The target is a bacterial DUF1971 domain-containing protein.

Target sequence: MKVLPEDVRPYKRTPVFTEEMVPPGLLRQHTTKEGAWAKIVVLEGRLLYRILAPEVNEILLTPDQCGVVEPQVPHEVSPDGAVRFFVEFHRVPGE

Starting nanobody, numbered sequentially along the chain: QVQLVESGGGVVQPGRSLRLSCAASGFTASYYLMGWYRQAPGKQRELVASIYNRTGYTNYADSVKGRFTISRDNSKNTMYLQMNSLKPEDTAVYYCARYDFTGGGSFDFDEYWGQGTQVTVSS

The predicted pose of the binder on its target:
């Protein structure tokens, strides 16, 4: 899993989701938009993060382990029990 | 054009109740989350309560659990916040917010805010 580039800045943030409030689009294979990085931040509980390309890689996210999503990389998330998390989007400023 | 309009704020004594309303118009998204946020002077805006349209499931900040209830009336496109047992710490500007989620394979969302309504709890 990559780290966020030094030249991206946060530009928007989802509301906090619970295991019962996750939009279906996050639970199925999806991407971010071109140029859009994402940071998945778990506040409480556990969230399974699956990177689907180039190879399947699974990472269990917790308050101590955030997720980083590269632009246009197919992925999905699934709650592992009760969870509270949000997604923060990052891009190069001026886009 | 889309719009969120809050109402129902005011000045009340501790222990009393208020009901906030947020009228939504012009929105077309199938999946959306609405919520109430508040901001006291000198503090960051914080989540108070949210509700997910698809399931009706709700989420509350710990500081308001048991005292506040979020609800919606889909026939009027209106969300409510019933605030009981109000405390001076609840004094803030209360904002209605809405997050519209895209369908399809590229996840994104649009974020909308109302103008805010003042709630003041004091003797």
């Amino acid at each position: 899993m990559k780290v966020l580039p030094e030249d991206v800045r946060p530009y928007k943030r989802t509301p906090v989701f619970t295991e019962e409030m996750v939009p279906p689009g996050l639970l199925r294979q999806h991407t971010t938009k071109e140029g859009a990085w994402a940071k998945i931040v778990v506040l409480e509980g556990r969230l399974l993060y699956r990177i689907l390309a180039p190879e399947v890689n699974e990472i269990l996210l917790t308050p101590d382990q955030c997720g980083v999503v590269e632009p246009q990389v197919p992925h999905e998330v699934s709650p592992d029990g009760a969870v509270r998390f949000f997604v923060e989007f990052h891009r190069v400023p001026g886009e | 054009q889309v719009q969120l309009v809050e109402s129902g704020g005011g000045v009340v004594q501790p222990g009393r109740s208020l009901r906030l309303s947020c009228a939504a118009s012009g929105f077309t998204a199938s999946y959306y989350l609405m919520g109430w946020y508040r901001q006291a002077p000198g503090k960051q805006r914080e989540l108070v309560a949210s509700i997910y349209n698809r399931t009706g499931y709700t989420n509350y900040a710990d500081s308001v659990k048991g005292r506040f209830t979020i609800s919606r009336d889909n026939s009027k496109n209106t969300m409510y916040l019933q605030m009981n047992s109000l405390k001076p710490e609840d004094t803030a500007v209360y904002y209605c917010a809405r997050y519209d989620f895209t369908g399809g394979g590229s996840f994104d969302f649009d974020e909308y805010w109302g103008q805010g309504t003042q709630v003041t709890v004091s003797s």

All structures and outcomes here are computed rather than measured, so real binding may differ.

## Round 1

Is predicted binding tighter or looser after the binder substitutions Tyr52Asn/Phe109Asp?

Much looser. In the starting nanobody, CDR2 Tyr52 rests against target Met21, while CDR3 Phe109 lies against target Lys12, Arg13, Thr14 and Phe89, its backbone hydrogen-bonding to Lys12. The variant cannot be placed reliably on the target. Trading two aromatic rings for small polar groups probably removes needed packing, though their separate costs are unknown. The starting design remains the current lead.

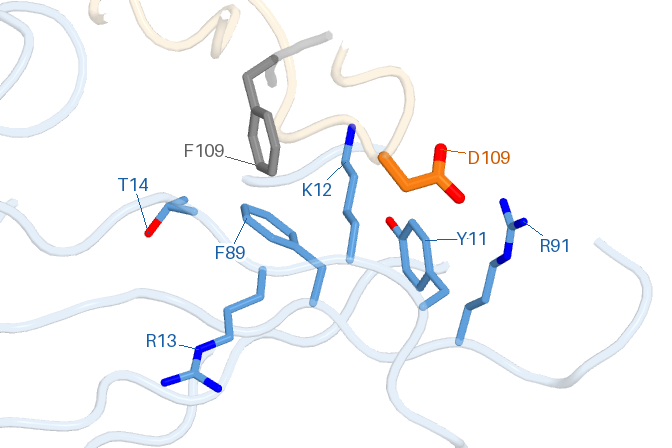
Phe109Asp laid onto the earlier pose, with the old side chain gray, the new one orange and target residues, including Lys12, Arg13, Thr14 and Phe89, blue. Dashes in these pictures mark polar contacts in a single prediction; a bond that most other predictions lack is treated as absent in the text.

## Round 2

Up, down or flat: where does modelled binding go after Leu33Ile/Tyr57Ala?

Sharply up. In CDR1, Ile33 keeps leucine's contacts with target Pro15 and Met21 and adds Phe17. In CDR2, Ala57 meets target Glu20 as tyrosine does, and elsewhere binder Ser106 gains a hydrogen bond to target Thr31. Isoleucine's branching may suit this nonpolar patch better, but shedding the tyrosine could also contribute. Both substitutions enter the current lead.

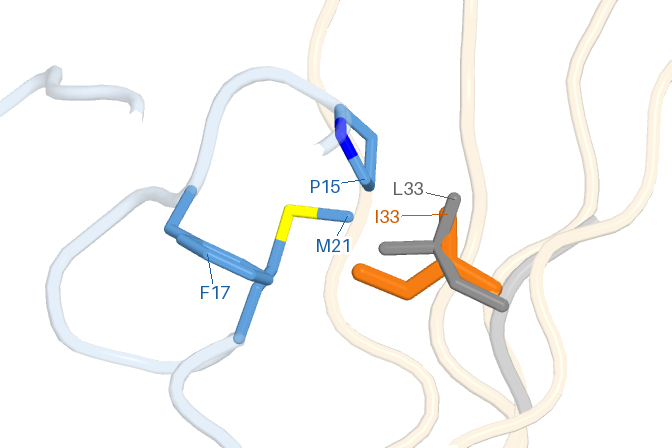
Leu33Ile with target Pro15, Phe17 and Met21.

## Round 3

What is the expected consequence of Arg54Leu/Gly105Pro for binding?

Essentially none. CDR2 Leu54 touches target Pro24 just as arginine does, and CDR3 Pro105 retains glycine's backbone hydrogen bond with target Thr31. Neither contact appears to need the original residue. The current lead is unchanged.

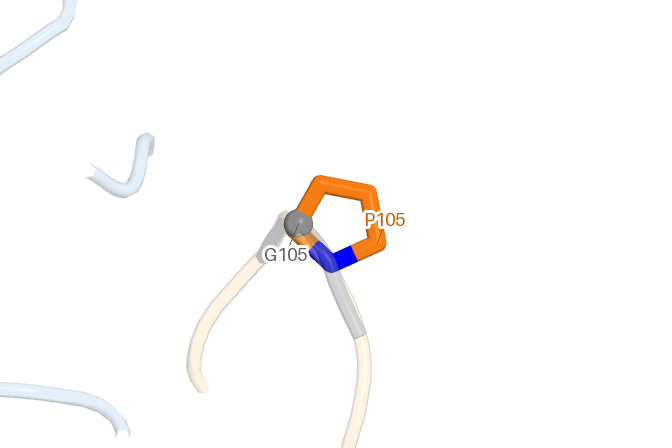
Gly105Pro, with no target residue near enough to draw.

## Round 4

How does Ala57Trp/Phe109Trp affect recognition of the target?

Recognition is predicted to suffer badly. In the current lead, Ala57 sits against target Glu20, and Phe109 covers target Lys12 to Thr14 and Phe89. With two tryptophans, no dependable binding arrangement emerges. Crowding at either site is plausible, but there are no new contacts to confirm it. Neither substitution is kept.

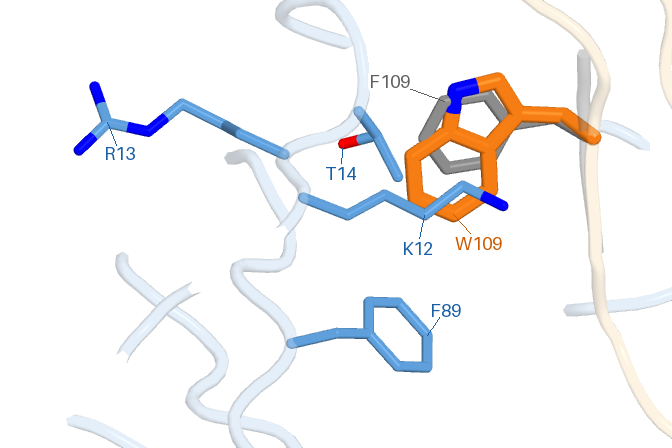
Phe109Trp with target Lys12, Arg13, Thr14 and Phe89.

## Round 5

Does Tyr52Ile help, hurt or make no difference?

It hurts predicted binding. Binder Tyr52 spans target Met21 and Val22, whereas isoleucine reaches only Met21. Binder Arg54 also loses target Pro24, and two hydrogen bonds disappear: binder Thr55 to the target Glu20 backbone, and binder Ser106 to target Thr31. A broad ring may help seat CDR2 against this loop. Tyr52 stays.

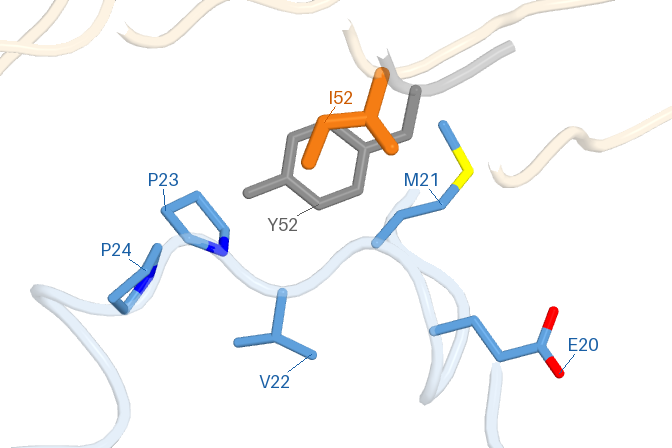
Tyr52Ile with the target stretch from Glu20 to Pro24.

## Round 6

Is Tyr31Leu/Ile33Glu beneficial, detrimental or neutral?

Strongly detrimental, by prediction. In the current lead's CDR1, Tyr31 leans on target Pro24, and Ile33 on target Pro15, Phe17 and Met21. The variant yields no convincing complex. Burying glutamate's charge among nonpolar groups is a likely cost, although losing the ring at 31 may matter too. The pair is dropped.

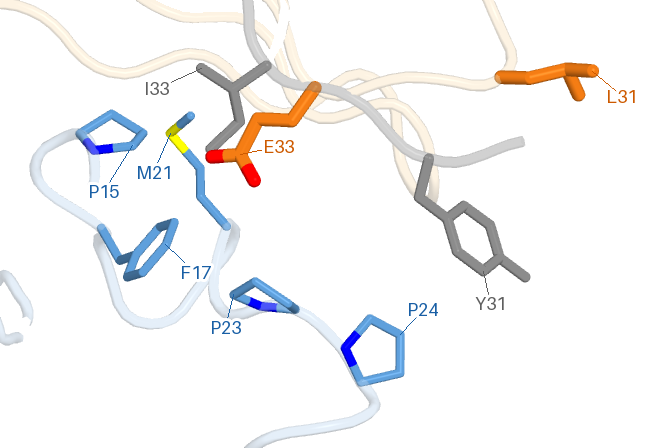
Tyr31Leu/Ile33Glu with target Pro15, Phe17, Met21, Pro23 and Pro24.

## Round 7

Should we expect tighter or looser binding after Ile33Asp?

Far looser, in the model. This substitution alone replaces the side chain touching target Pro15, Phe17 and Met21 and leaves the nanobody without a reliable placement. Aspartate would presumably have to shed water with no charged partner in return, which also fits the glutamate result. Ile33 stays.

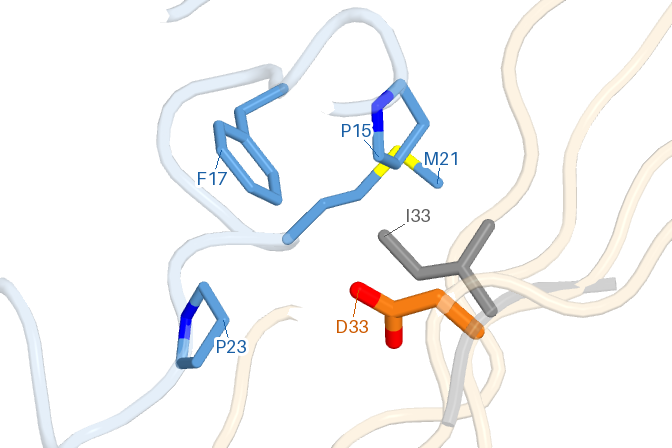
Ile33Asp laid onto the earlier pose, with target Pro15, Phe17, Met21 and Pro23.

## Round 8

Does computed binding go up, go down or stay flat with Ile33Tyr/Ser106Arg?

It goes steeply down. Tyr33 retains isoleucine's three target partners and adds a hydrogen bond to the backbone of target Met21, a residue that binder Ala57 now touches too. CDR3 Arg106 trades serine's bond to target Thr31 for contact with Thr32 and Lys33, while binder Asp108 loses its salt bridge to that lysine.

Arginine may be unwelcome beside a positive charge, or tyrosine may be too bulky for its patch. Added contacts evidently do not guarantee a better prediction, and the current lead stands.

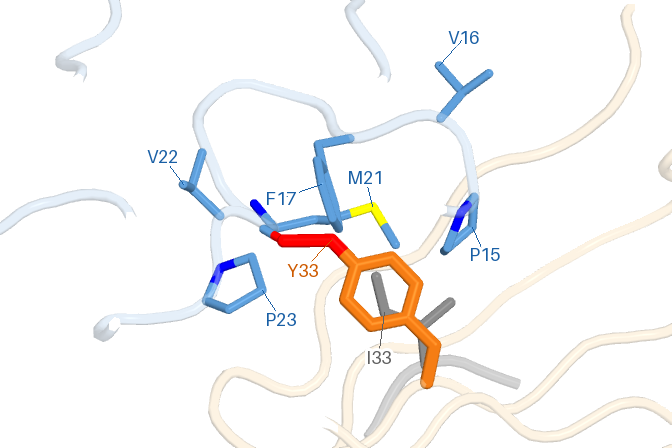
Ile33Tyr with target Pro15 to Phe17 and Met21 to Pro23.

## Round 9

How would you summarise the effect of Tyr52Phe on binding?

Predicted binding is about the same. Phenylalanine preserves the contacts with target Met21 and Val22, although binder Ser106 loses its bond to target Thr31. Set beside the isoleucine result, this suggests that the ring matters more than the hydroxyl. The current lead keeps tyrosine.

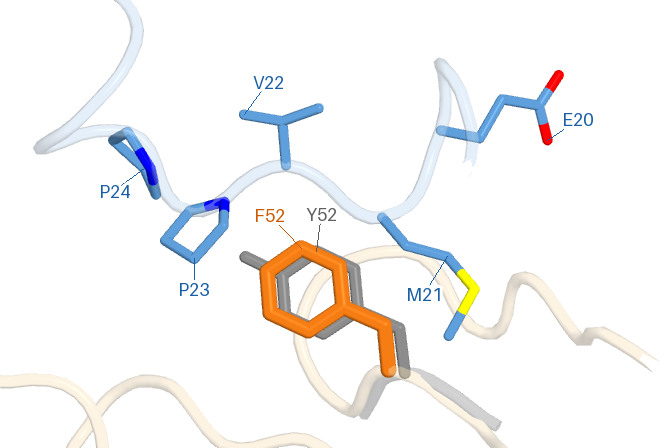
Tyr52Phe with target Glu20 to Pro24.

## Round 10

What does Tyr31Phe/Gly105Glu do to recognition?

Modelled recognition looks essentially unchanged. Phe31 still offers a ring to target Pro24, and Glu105 keeps the main-chain hydrogen bond with target Thr31. A bond between backbones needs no particular side chain, which may explain why glycine, proline and glutamate all serve at 105. Neither substitution is adopted.

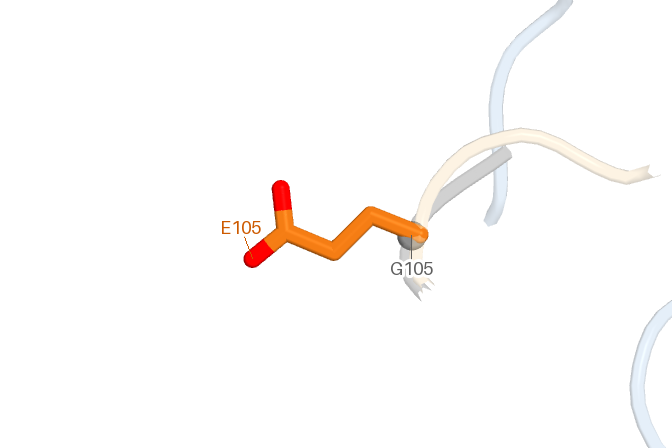
Gly105Glu, with no target residue close enough to show.

## Round 11

How would you rate Tyr99Glu: helpful, harmful or neutral?

Very harmful to predicted binding. CDR3 Tyr99 lies against target Pro15, but glutamate finds no lasting partner and the nanobody shifts. Binder Ile33 exchanges target Met21 for Thr14, and binder Tyr52 picks up target Pro15 and Phe17. Binder Arg54 and Thr55 lose target Pro24 and Glu20, respectively. The ring at 99 seems to keep the surrounding interface aligned, and it stays.

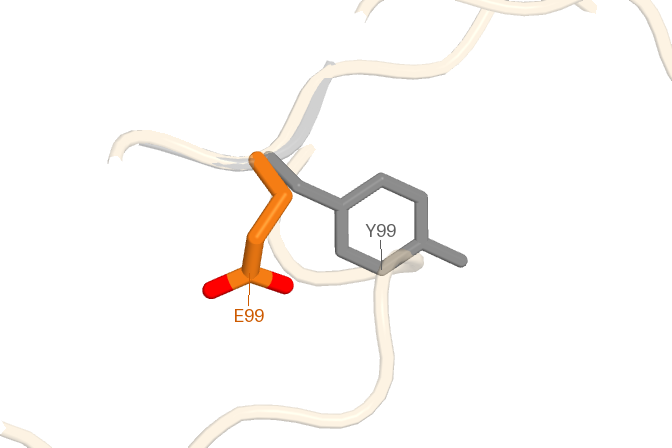
Tyr99Glu with the old binder laid onto the new pose and no target residue near enough to draw.

## Round 12

Which label fits Gly103Asp: beneficial, detrimental or neutral?

Beneficial, as computed. Neither glycine nor aspartate at this CDR3 position holds a consistent target contact in this comparison. Binder Phe107 swaps target Pro23 for Gly25, while binder Arg54 and Ser106 lose target Pro24 and Thr31, respectively. These changes do not explain the gain, though attraction to the target's nearby positive charges is a possibility. Asp103 joins the current lead.

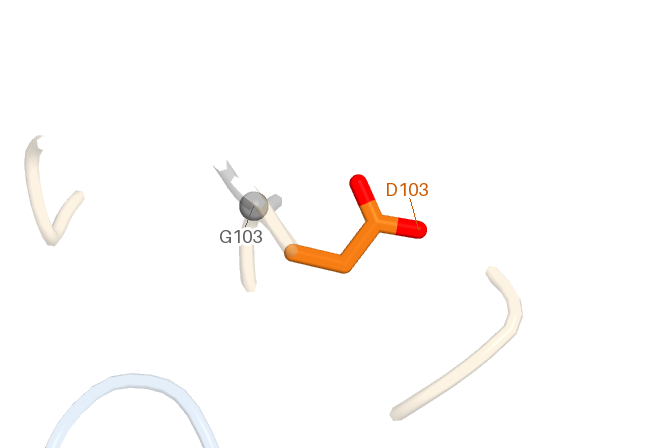
Gly103Asp, with no target residue within drawing range.

## Round 13

Is binding modelled as tighter or looser with Ile51Asn/Phe107Tyr?

Much looser. CDR2 Ile51 only grazes target Met21, and asparagine makes no persistent contact. CDR3 Tyr107 keeps phenylalanine's packing against target Leu26, His30 and Phe89 and its backbone bond with Thr31, but loses Thr14 and Gly25 as the nanobody shifts. The hydroxyl may fit poorly in this largely nonpolar site, or Asn51 may unsettle CDR2. Both are set aside.

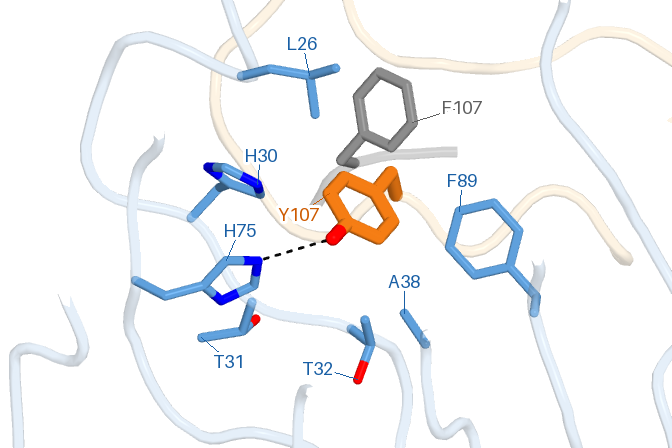
Phe107Tyr with target residues including Leu26, His30, Thr31 and Phe89.

## Round 14

Up, down or flat: what is predicted for binding after Ile33Met/Ser50Phe?

Far down. In the current lead, Ile33 fits against target Pro15, Phe17 and Met21, while CDR2 Ser50 just brushes Met21. The variant has no trustworthy bound structure. A longer chain and a new ring could overfill the space around that methionine, but neither can be blamed individually. The current lead holds.

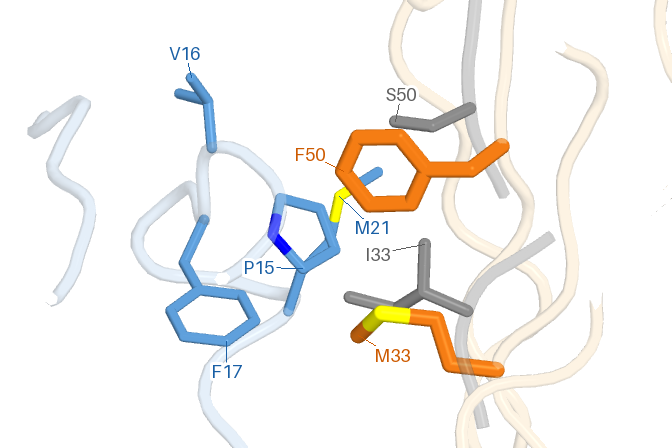
Ile33Met/Ser50Phe with target Pro15, Val16, Phe17 and Met21.

## Round 15

What is the binding consequence of Tyr52Val/Phe109Ala?

Binding is predicted to weaken. Val52 retains target Met21 but loses Val22. Ala109 keeps its backbone bond to target Lys12 but gives up all of phenylalanine's packing. Neighbouring contacts also rearrange: binder Tyr31 gains target Met21 and Pro23, for example, while binder Ile33 loses target Pro15. Reduced packing is a likely cause, but since Tyr52Ile alone is unfavorable, alanine's share is uncertain. Neither substitution is kept.

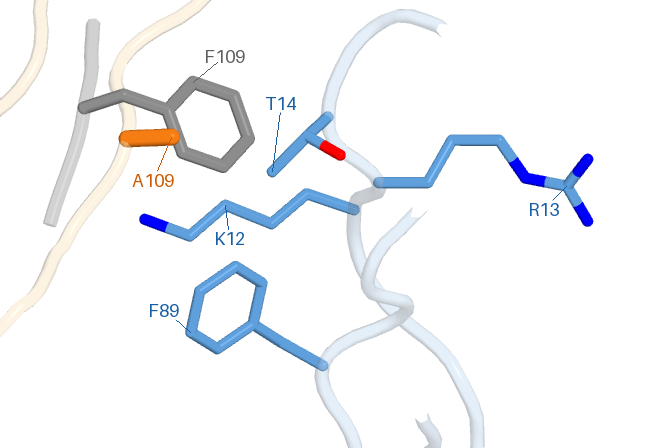
Phe109Ala with target Lys12, Arg13, Thr14 and Phe89.

## Round 16

How well does the binder recognise the target after Gly105Pro/Ser106Glu?

Predicted recognition improves. Pro105 maintains the backbone bond with target Thr31. Where Ser106 only skims target Thr31 to Lys33, Glu106 settles against Thr32 and Lys33, and binder Asp108 stops packing against that lysine.

Glutamate may complement the lysine's charge, although no salt bridge appears between them, and proline may stiffen the loop. Proline's neutral showing alongside Arg54Leu points toward glutamate without isolating it. Both enter the current lead.

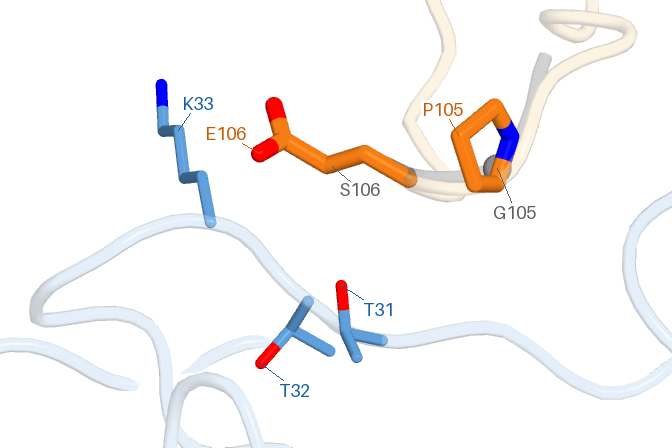
Gly105Pro/Ser106Glu with target Thr31, Thr32 and Lys33.

## Round 17

Does Tyr52Phe/Phe109Val help, hurt or come out neutral?

It is roughly neutral for predicted binding. Phe52 holds target Met21 and Val22 and adds Pro23. Val109 loses target Arg13 and Phe89 but keeps Lys12, Thr14 and the backbone bond. Binder Arg54, Phe107 and Asp108 regain contact with target Pro24, Pro23 and Lys33, respectively, perhaps compensating. A ring at 109 thus seems dispensable in this setting. The current lead is retained.

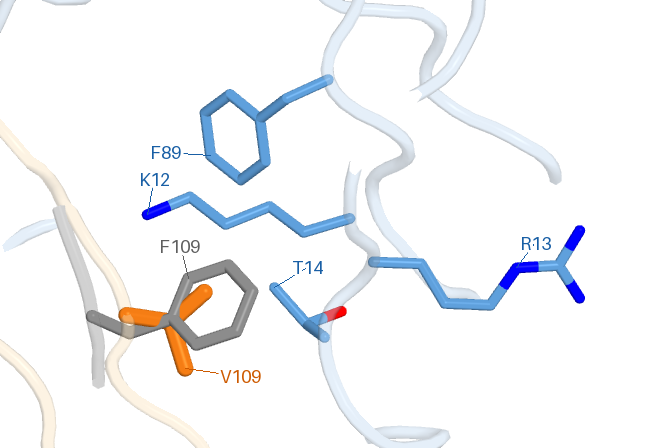
Phe109Val with target Lys12, Arg13, Thr14 and Phe89.

## What the predictions favor

The best design carries Leu33Ile/Tyr57Ala/Gly103Asp/Gly105Pro/Ser106Glu. It is predicted to bind far better than the start, with a confidently modelled interface.

Its sequence: QVQLVESGGGVVQPGRSLRLSCAASGFTASYYIMGWYRQAPGKQRELVASIYNRTGATNYADSVKGRFTISRDNSKNTMYLQMNSLKPEDTAVYYCARYDFTDGPEFDFDEYWGQGTQVTVSS

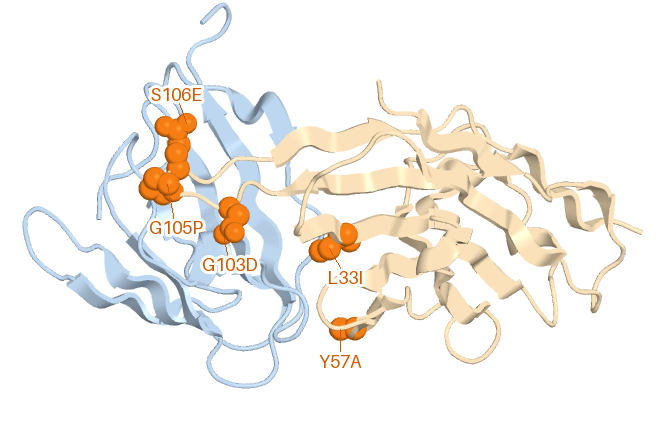
The whole final complex, with the target pale blue, the binder pale orange and side chains that differ from the start as orange spheres.

Along the target stretch from Pro15 to Pro24, the predictions favor closely fitted nonpolar groups: isoleucine at binder position 33, tyrosine at 99, and tyrosine or phenylalanine at 31 and 52. Binder Phe101 and Asn59 also pack here, the latter hydrogen-bonding to target Arg84, though neither is varied.

In CDR3, they favor backbone bonds from 105 and 107 to target Thr31, with Phe107 against target Leu26, His30 and Phe89. Binder position 109 suits phenylalanine, or valine when paired with Phe52. Acidic residues appear to suit the target's basic ones: in the final model, binder Asp103 and Asp108 form salt bridges with target Arg28 and Lys12, respectively, and binder Glu106 lies against target Lys33.

The clearest things to avoid in the binder are acidic side chains at 33 or 99 and loss of the ring at 52. Larger residues at 33 and 50, asparagine at 51, tryptophan at 57, arginine at 106, tyrosine at 107, and aspartate, alanine or tryptophan at 109 also warrant caution, although the predictions disfavor them only as members of pairs.